Engineer: The surface this nanobody covers is a patch of helices and loops on a LysR family substrate-binding protein from Sutterella wadsworthensis. Both chains are numbered sequentially, so the nanobody's positions follow no antibody convention.

Target: MTPEAVLTGEADLGLIGGIRELSPAYRTKLELVQFVEDRHVVILPRDSSAAQQFKNRPILFAELLNLRFAALTDASPMTAAMKERALAAGFRFEPIIEAPSFSLLVELVARGPLAAVVPASAVPPNAPVEVRELEDSWAARPLAFVLPKARPALPSAIDFVEFALRTQKR

Starting binder: QVQLQESGGGLVQAGGSLRLSCAVSGIDFRKTNVYWYRQAPGKQRELVAIIDLFGDTYYADSAKGRFTISRDNTKNTVYLQMDNLKPEDTAVYYCNARLLSDSYWGQGTQVTVSS

The predicted pose of the binder on its target:
Amino acid sequence: MTPEAVLTGEADLGLIGGIRELSPAYRTKLELVQFVEDRHVVILPRDSSAAQQFKNRPILFAELLNLRFAALTDASPMTAAMKERALAAGFRFEPIIEAPSFSLLVELVARGPLAAVVPASAVPPNAPVEVRELEDSWAARPLAFVLPKARPALPSAIDFVEFALRTQKR
Amino acid sequence: QVQLQESGGGLVQAGGSLRLSCAVSGIDFRKTNVYWYRQAPGKQRELVAIIDLFGDTYYADSAKGRFTISRDNTKNTVYLQMDNLKPEDTAVYYCNARLLSDSYWGQGTQVTVSS
Repeated sequence: MTPEAVLTGEADLGLIGGIRELSPAYRTKLELVQFVEDRHVVILPRDSSAAQQFKNRPILFAELLNLRFAALTDASPMTAAMKERALAAGFRFEPIIEAPSFSLLVELVARGPLAAVVPASAVPPNAPVEVRELEDSWAARPLAFVLPKARPALPSAIDFVEFALRTQKR
Repeated sequence: QVQLQESGGGLVQAGGSLRLSCAVSGIDFRKTNVYWYRQAPGKQRELVAIIDLFGDTYYADSAKGRFTISRDNTKNTVYLQMDNLKPEDTAVYYCNARLLSDSYWGQGTQVTVSS
């Protein structure tokens, strides 16, 4: 679901991540309602040399450029952000494996000598991976509902947003 | 060949300041992540601060608020400004530059803080 679909009326409600990167044009034409914050973390194989290297501290993104990676396809907003950051420094972002889902990335890291960047919420509590915080500010991923400003939002869309916000608090 | 040369260490009274330098040659400095470590006698080497190739920084809890890491890409040099020094900061300070899988260390510079 894209912000464009809500703006044009093709959708009545959207959910987006990467709210800090949303262009000013969309911010002025859409109503955004922050829902939750889902930050990205680095996962590493348990008992790996990489896990020891980063023991008891967060990782800077530039340190990740020196690791072997598994990543989501280019369609992922996180993958795109990582590629842009790496390119700005003159590096090519070269994952060893690309995978269609975060759950597969977690499985790949658990079984191989690979690192990955995933939302914290995508890591099962008992997954056999080490988790490290990503220090960089763009690693925080605020999720927001997107509603139209130029037309009335559907009552059912409003009801869903209010339900979701109430349930989150509880 | 890659060389890291630390300087700026010495003896200082508690509450004083020192500025350490690490000059880096023989690699593309703009693409390095640079680390300051320290090792006190009888203790394990510990991370003090990081400045990455983007200029983003990380500080260990012992350094936050007192130490500032910076880099000058025109001089291929990283600095560690150390303010409000305490006797507990007495250690050999090492710089470490990393580029991809390669890691290079300096010989270290002694910092001694007297009470």

How do they meet?

Analyst: Every structure and outcome here is computed, and none rests on a binding measurement. The patch mixes nonpolar residues, such as L60, A62 and F91, with charged ones, such as R57, E63, R85 and D136. The binder's CDR1 and CDR2 cover most of it, while framework L47 rests against the target's R57 and the backbone of CDR3's L100 hydrogen-bonds to the target's N66. Each mutant is built on, and compared with, the best design so far, the incumbent.

Engineer: Take the binder mutations N33F, I50L and D52E together. What do the original residues touch?

Analyst: N33, in CDR1, lies against the target's A62 and hydrogen-bonds to its backbone. In CDR2, I50 contacts L60, while D52 contacts L60 and A62 near the like-charged D136. This mutant ranks far worse, with no reliable placement on the target. Phenylalanine cannot make asparagine's side-chain hydrogen bond, but any of the mutations could be responsible.

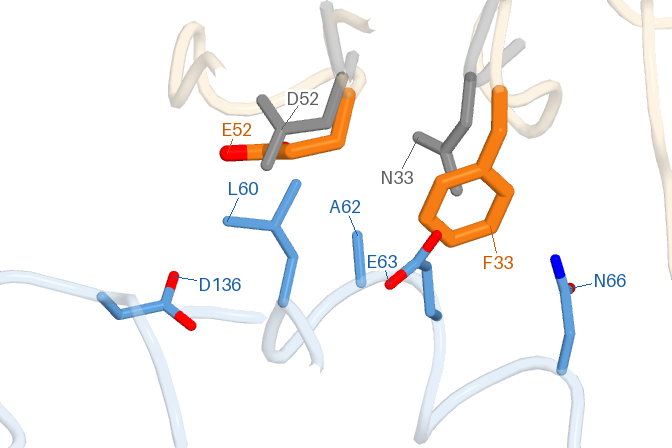
Binder mutations D52E and N33F near L60, A62 and D136, with old side chains gray, new ones orange and target residues blue. Only one of the repeated predictions is pictured each time, with dashes for its possible hydrogen bonds; a bond that most other predictions lack is treated as absent in the text.

Engineer: What about N33F with D52Y and F54M?

Analyst: Besides the contacts of N33 and D52, this involves CDR2's F54, whose ring meets the target's F61, A62, R85 and A89. By the model, the mutant is much less likely to bind. Its pose is uncertain. Crowding around A62 and loss of the ring are both plausible causes.

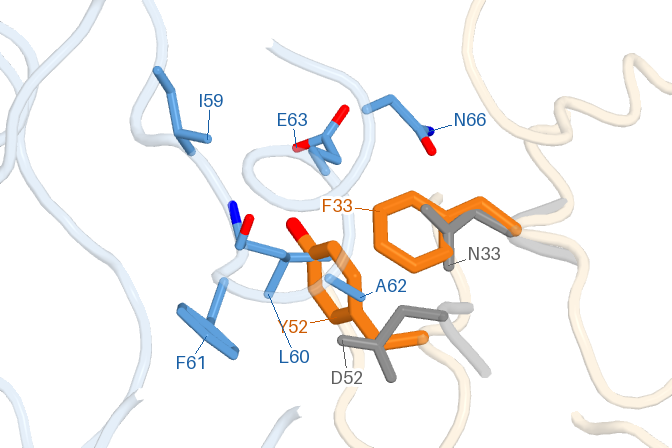
N33F and D52Y overlaid on the incumbent's pose, beside target L60, A62 and E63.

Engineer: And L99N, in CDR3?

Analyst: L99 only grazes the target's N66 and F91. The ranking stays about the same. Asparagine keeps no lasting contact with the target, which suggests that leucine contributes little here.

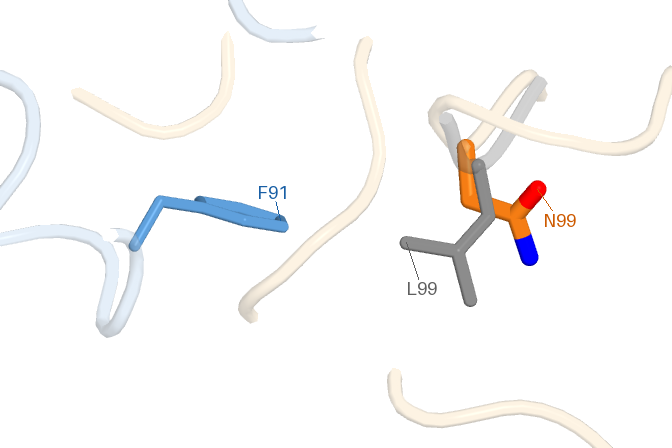
L99N beside target F91.

Engineer: Suppose CDR2 takes D52W, L53V and F54W.

Analyst: L53 sits against the target's A62, A89 and F91, next to D52 and F54, which also touch A62. The combination is predicted to diminish binding sharply, and no dependable complex emerges. The tryptophans may be too bulky, or valine too short; this mutant cannot separate those effects.

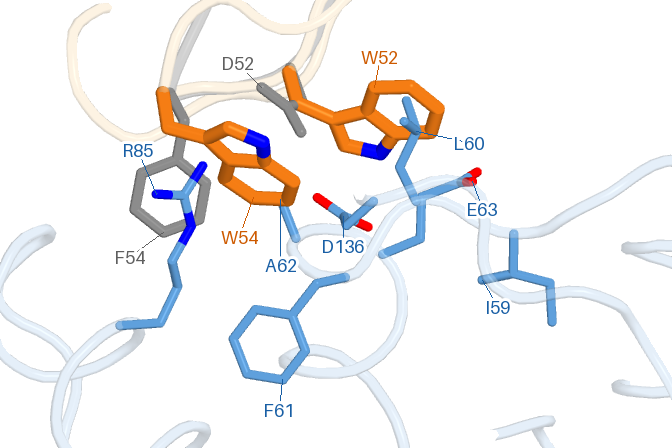
F54W and D52W overlaid on the incumbent's pose, near target F61, A62 and R85.

Engineer: What does D52Y do alone?

Analyst: It replaces the short acid lying against L60 and A62 with an aromatic ring. The mutant ranks far worse and has no well-defined pose. Tyrosine probably needs more room than is available, and it could by itself account for the result of the earlier combination containing it.

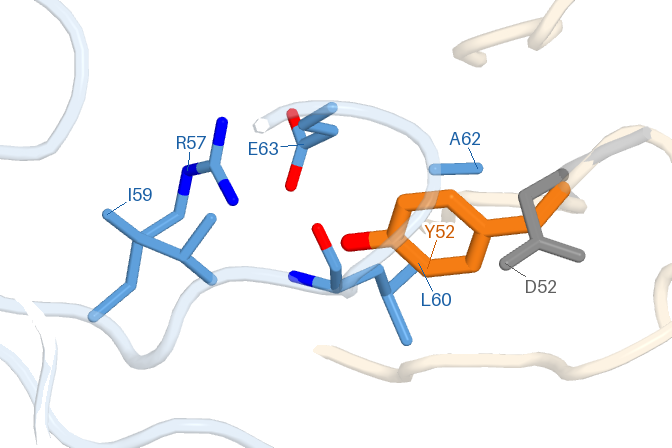
D52Y overlaid on the incumbent's pose, near target L60, A62 and E63.

Engineer: And D52N?

Analyst: That keeps roughly the same shape against L60 and A62 while removing the charge near the target's D136. The model finds binding far less likely and cannot place the nanobody with confidence. Neutralizing this position is apparently not enough, and the contacts do not explain why so similar a residue fares so differently.

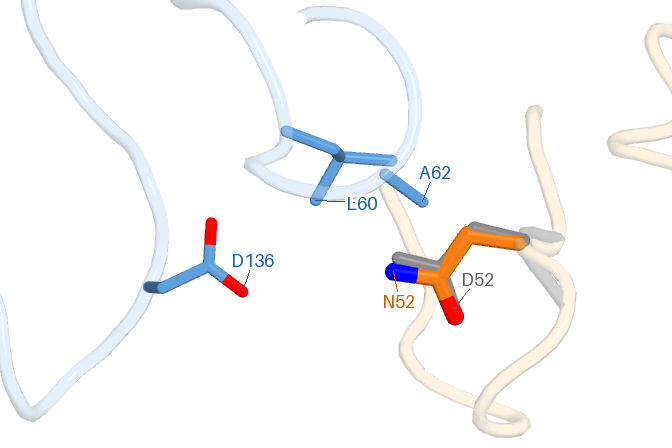
D52N overlaid on the incumbent's pose, with target L60, A62 and D136.

Engineer: How does I50P fare?

Analyst: I50 makes a nonpolar contact with the target's L60. Predicted binding is essentially unchanged, and the starting design remains the incumbent. Proline still touches L60, so its small hydrocarbon ring seems an adequate substitute.

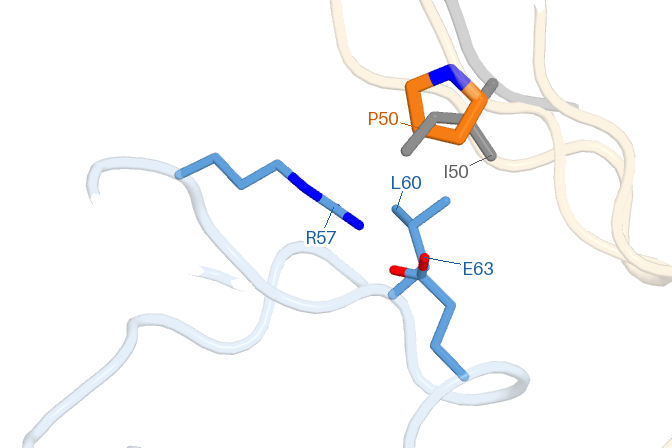
I50P near target R57, L60 and E63.

Engineer: What happens with Y58D?

Analyst: Y58, in CDR2, lays its ring against the target's R57 and P58. This mutant ranks much worse, without a trustworthy pose. Aspartate may be too short to replace those contacts, and its charge may be unwelcome near the target's E135.

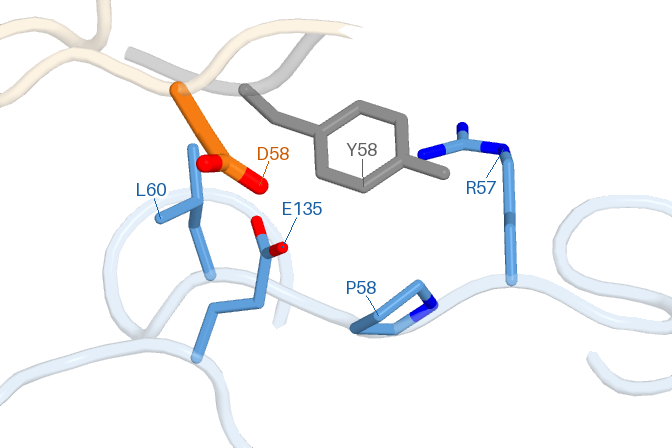
Y58D with target R57, P58, L60 and E135.

Engineer: Consider K31F, I50Q and T57H.

Analyst: K31, in CDR1, hydrogen-bonds to the backbone of the target's G90 and leans on F91. I50 touches L60, and CDR2's T57 brushes L60 and E135. A large drop in binding is predicted, with the arrangement of the chains left unresolved. Losing lysine's hydrogen bond or putting a polar group against L60 could contribute, but no mutation is isolated.

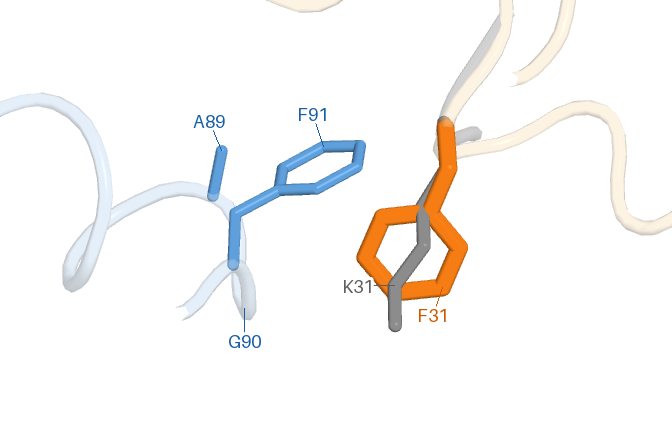
K31F overlaid on the incumbent's pose, beside target A89, G90 and F91.

Engineer: What about D52S?

Analyst: Again the original is the aspartate against L60 and A62, close to D136. This mutant ranks better and becomes the incumbent. Serine touches L60 and A62 only lightly and brings no negative charge toward D136. Since neutral asparagine and tyrosine both rank far worse, the likely advantage is small size, perhaps together with the loss of charge.

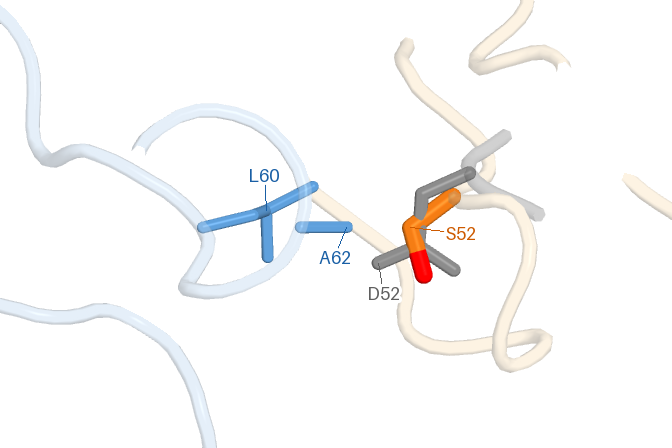
D52S beside target L60 and A62.

Engineer: With S52 carried forward, what does L53W do?

Analyst: In this incumbent, L53 nestles against the target's A62 and F91. The mutant is far less likely to bind, by the model, and lacks a convincing pose. Tryptophan suits nonpolar surroundings chemically, but it is probably too large for this spot.

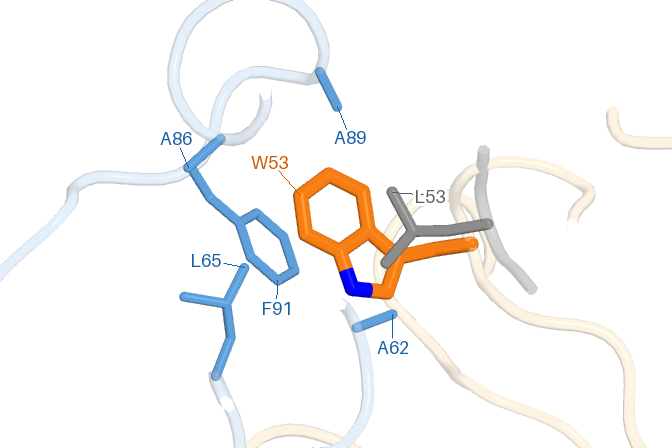
L53W among target A62, L65, A89 and F91.

Engineer: And D56W?

Analyst: CDR2's D56 forms a salt bridge with the target's R85, though it also lies near the like-charged D136. The mutation is predicted to diminish binding greatly. No reliable pose remains. Tryptophan cannot form the salt bridge and adds considerable bulk, which plausibly outweighs any relief from repulsion.

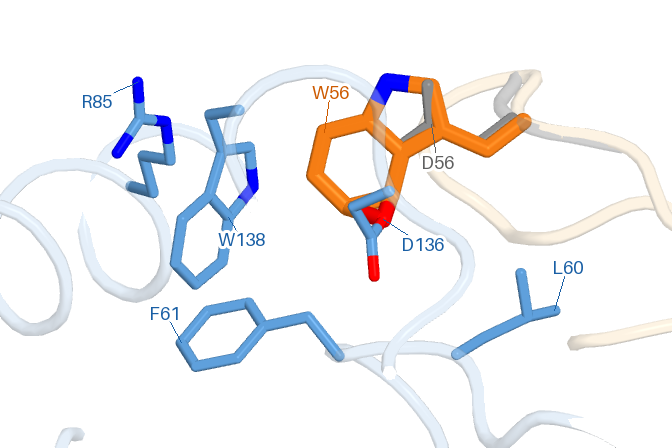
D56W near target L60, R85 and D136.

Engineer: Take Y35S, S52A and Y58N together.

Analyst: Y35, in CDR1, rests on the target's E63 and hydrogen-bonds to it. S52 skims L60 and A62, and Y58 covers R57 and P58. The mutant falls far below the incumbent in rank, and its position on the target is unclear. Both tyrosines give way to shorter residues that may not span the gap, though the loss of serine's hydroxyl at 52 could also matter.

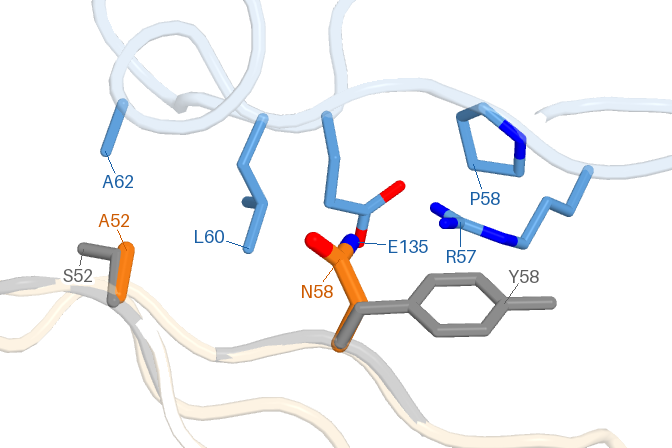
Y58N and S52A overlaid on the incumbent's pose, near target R57, P58, L60 and A62.

Engineer: How about L53Y?

Analyst: This replaces the leucine against A62 and F91. The mutant ranks far worse. Tyrosine does touch A62, A89 and F91, but elsewhere the binder's N33 no longer lies snugly against A62, and F54 loses a contact it has with the target's L65 in the incumbent. The ring seems to fit at its neighbors' expense, consistent with the size limit that tryptophan suggests.

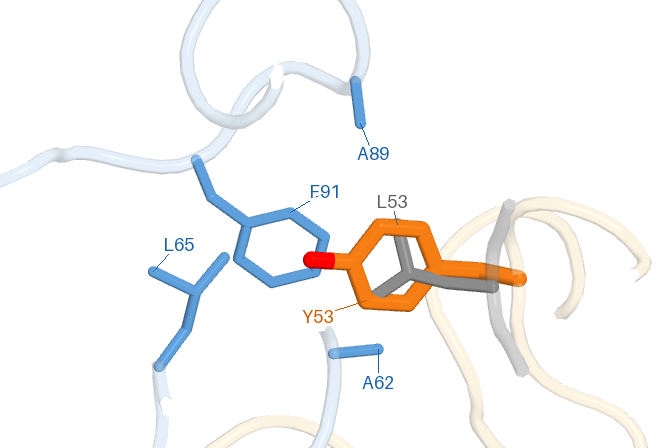
L53Y among target A62, L65, A89 and F91.

Engineer: What of I50Y, S52L and D56H?

Analyst: I50 meets L60, S52 sits lightly by L60 and A62, and D56 pairs with R85. By the model, binding becomes much less likely, and no clear pose forms. Enlarging position 52 and removing the salt bridge both echo earlier single mutations, but the blame cannot be divided here.

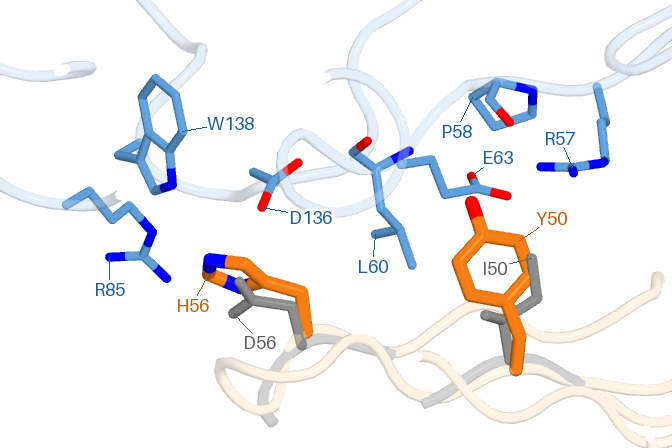
D56H and I50Y overlaid on the incumbent's pose, near target L60, E63, R85 and D136.

Engineer: And Y58Q with L99Y and S101R?

Analyst: Y58 lies against R57 and P58. In CDR3, L99 grazes N66 and F91, and S101 has no persistent target contact. This mutant is predicted to boost binding and becomes the incumbent. Q58 hydrogen-bonds to the target's R57, E135 and the backbone of P58, and it lies against L60 and E135. Y99 just brushes N66, while R101 lightly touches N66, L67, R68 and I96. The binder's N33 gains a hydrogen bond to N66, and F54 loses its L65 contact.

Glutamine is neutral, reaches farther than aspartate or asparagine, and both donates and accepts hydrogen bonds, which may suit a spot flanked by opposite charges. That makes Y58Q a plausible contributor, but no mutant separates it from the CDR3 mutations.

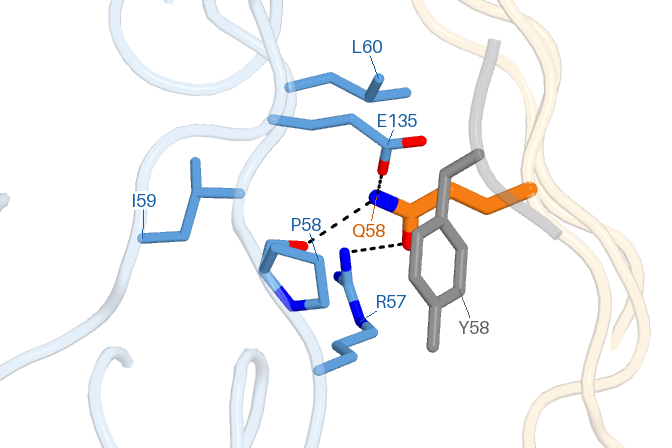
Y58Q with target R57, P58, L60 and E135.

Engineer: Which design comes out best overall?

Analyst: The one carrying D52S, Y58Q, L99Y and S101R. It ranks far better than the start, although its predicted interface is only moderately confident.

Final binder: QVQLQESGGGLVQAGGSLRLSCAVSGIDFRKTNVYWYRQAPGKQRELVAIISLFGDTQYADSAKGRFTISRDNTKNTVYLQMDNLKPEDTAVYYCNARYLRDSYWGQGTQVTVSS

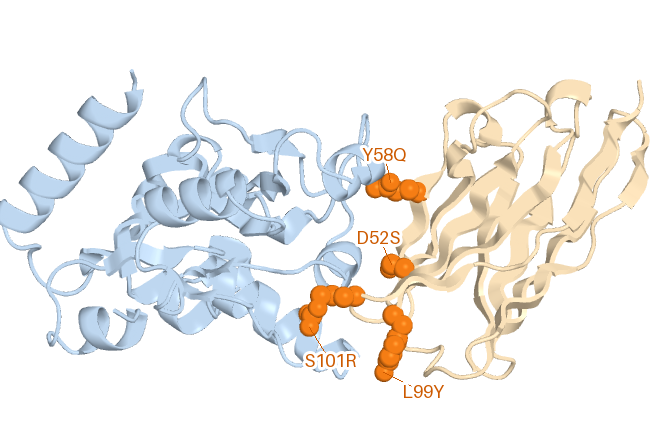
The whole final complex, with the target pale blue, the binder pale orange and side chains that differ from the start as orange spheres.

Engineer: So what does this target want from a binder?

Analyst: The predictions favor a closely fitted CDR2 supported by CDR1 hydrogen bonds. In CDR2, that means a small serine at 52, leucine at 53 against the target's A62 and F91, and an acid at 56 facing R85. Phenylalanine at 54 covers the target's F61, A62, R85 and A89, though it is never changed alone. At 58, the best design has glutamine linking R57, P58 and E135.

In CDR1, K31 bonds to the target's G90 backbone, N33 to the A62 backbone and N66, and Y35 to E63. Each is changed only in combinations, so their individual importance is inferred. Framework L47 and CDR3's L100 add support, while position 50 tolerates proline and 99 tolerates asparagine.

The predictions argue against tyrosine or asparagine at 52, large aromatics at 53, tryptophan at 56 and aspartate at 58. Around the target's A62, they favor a good fit over added bulk.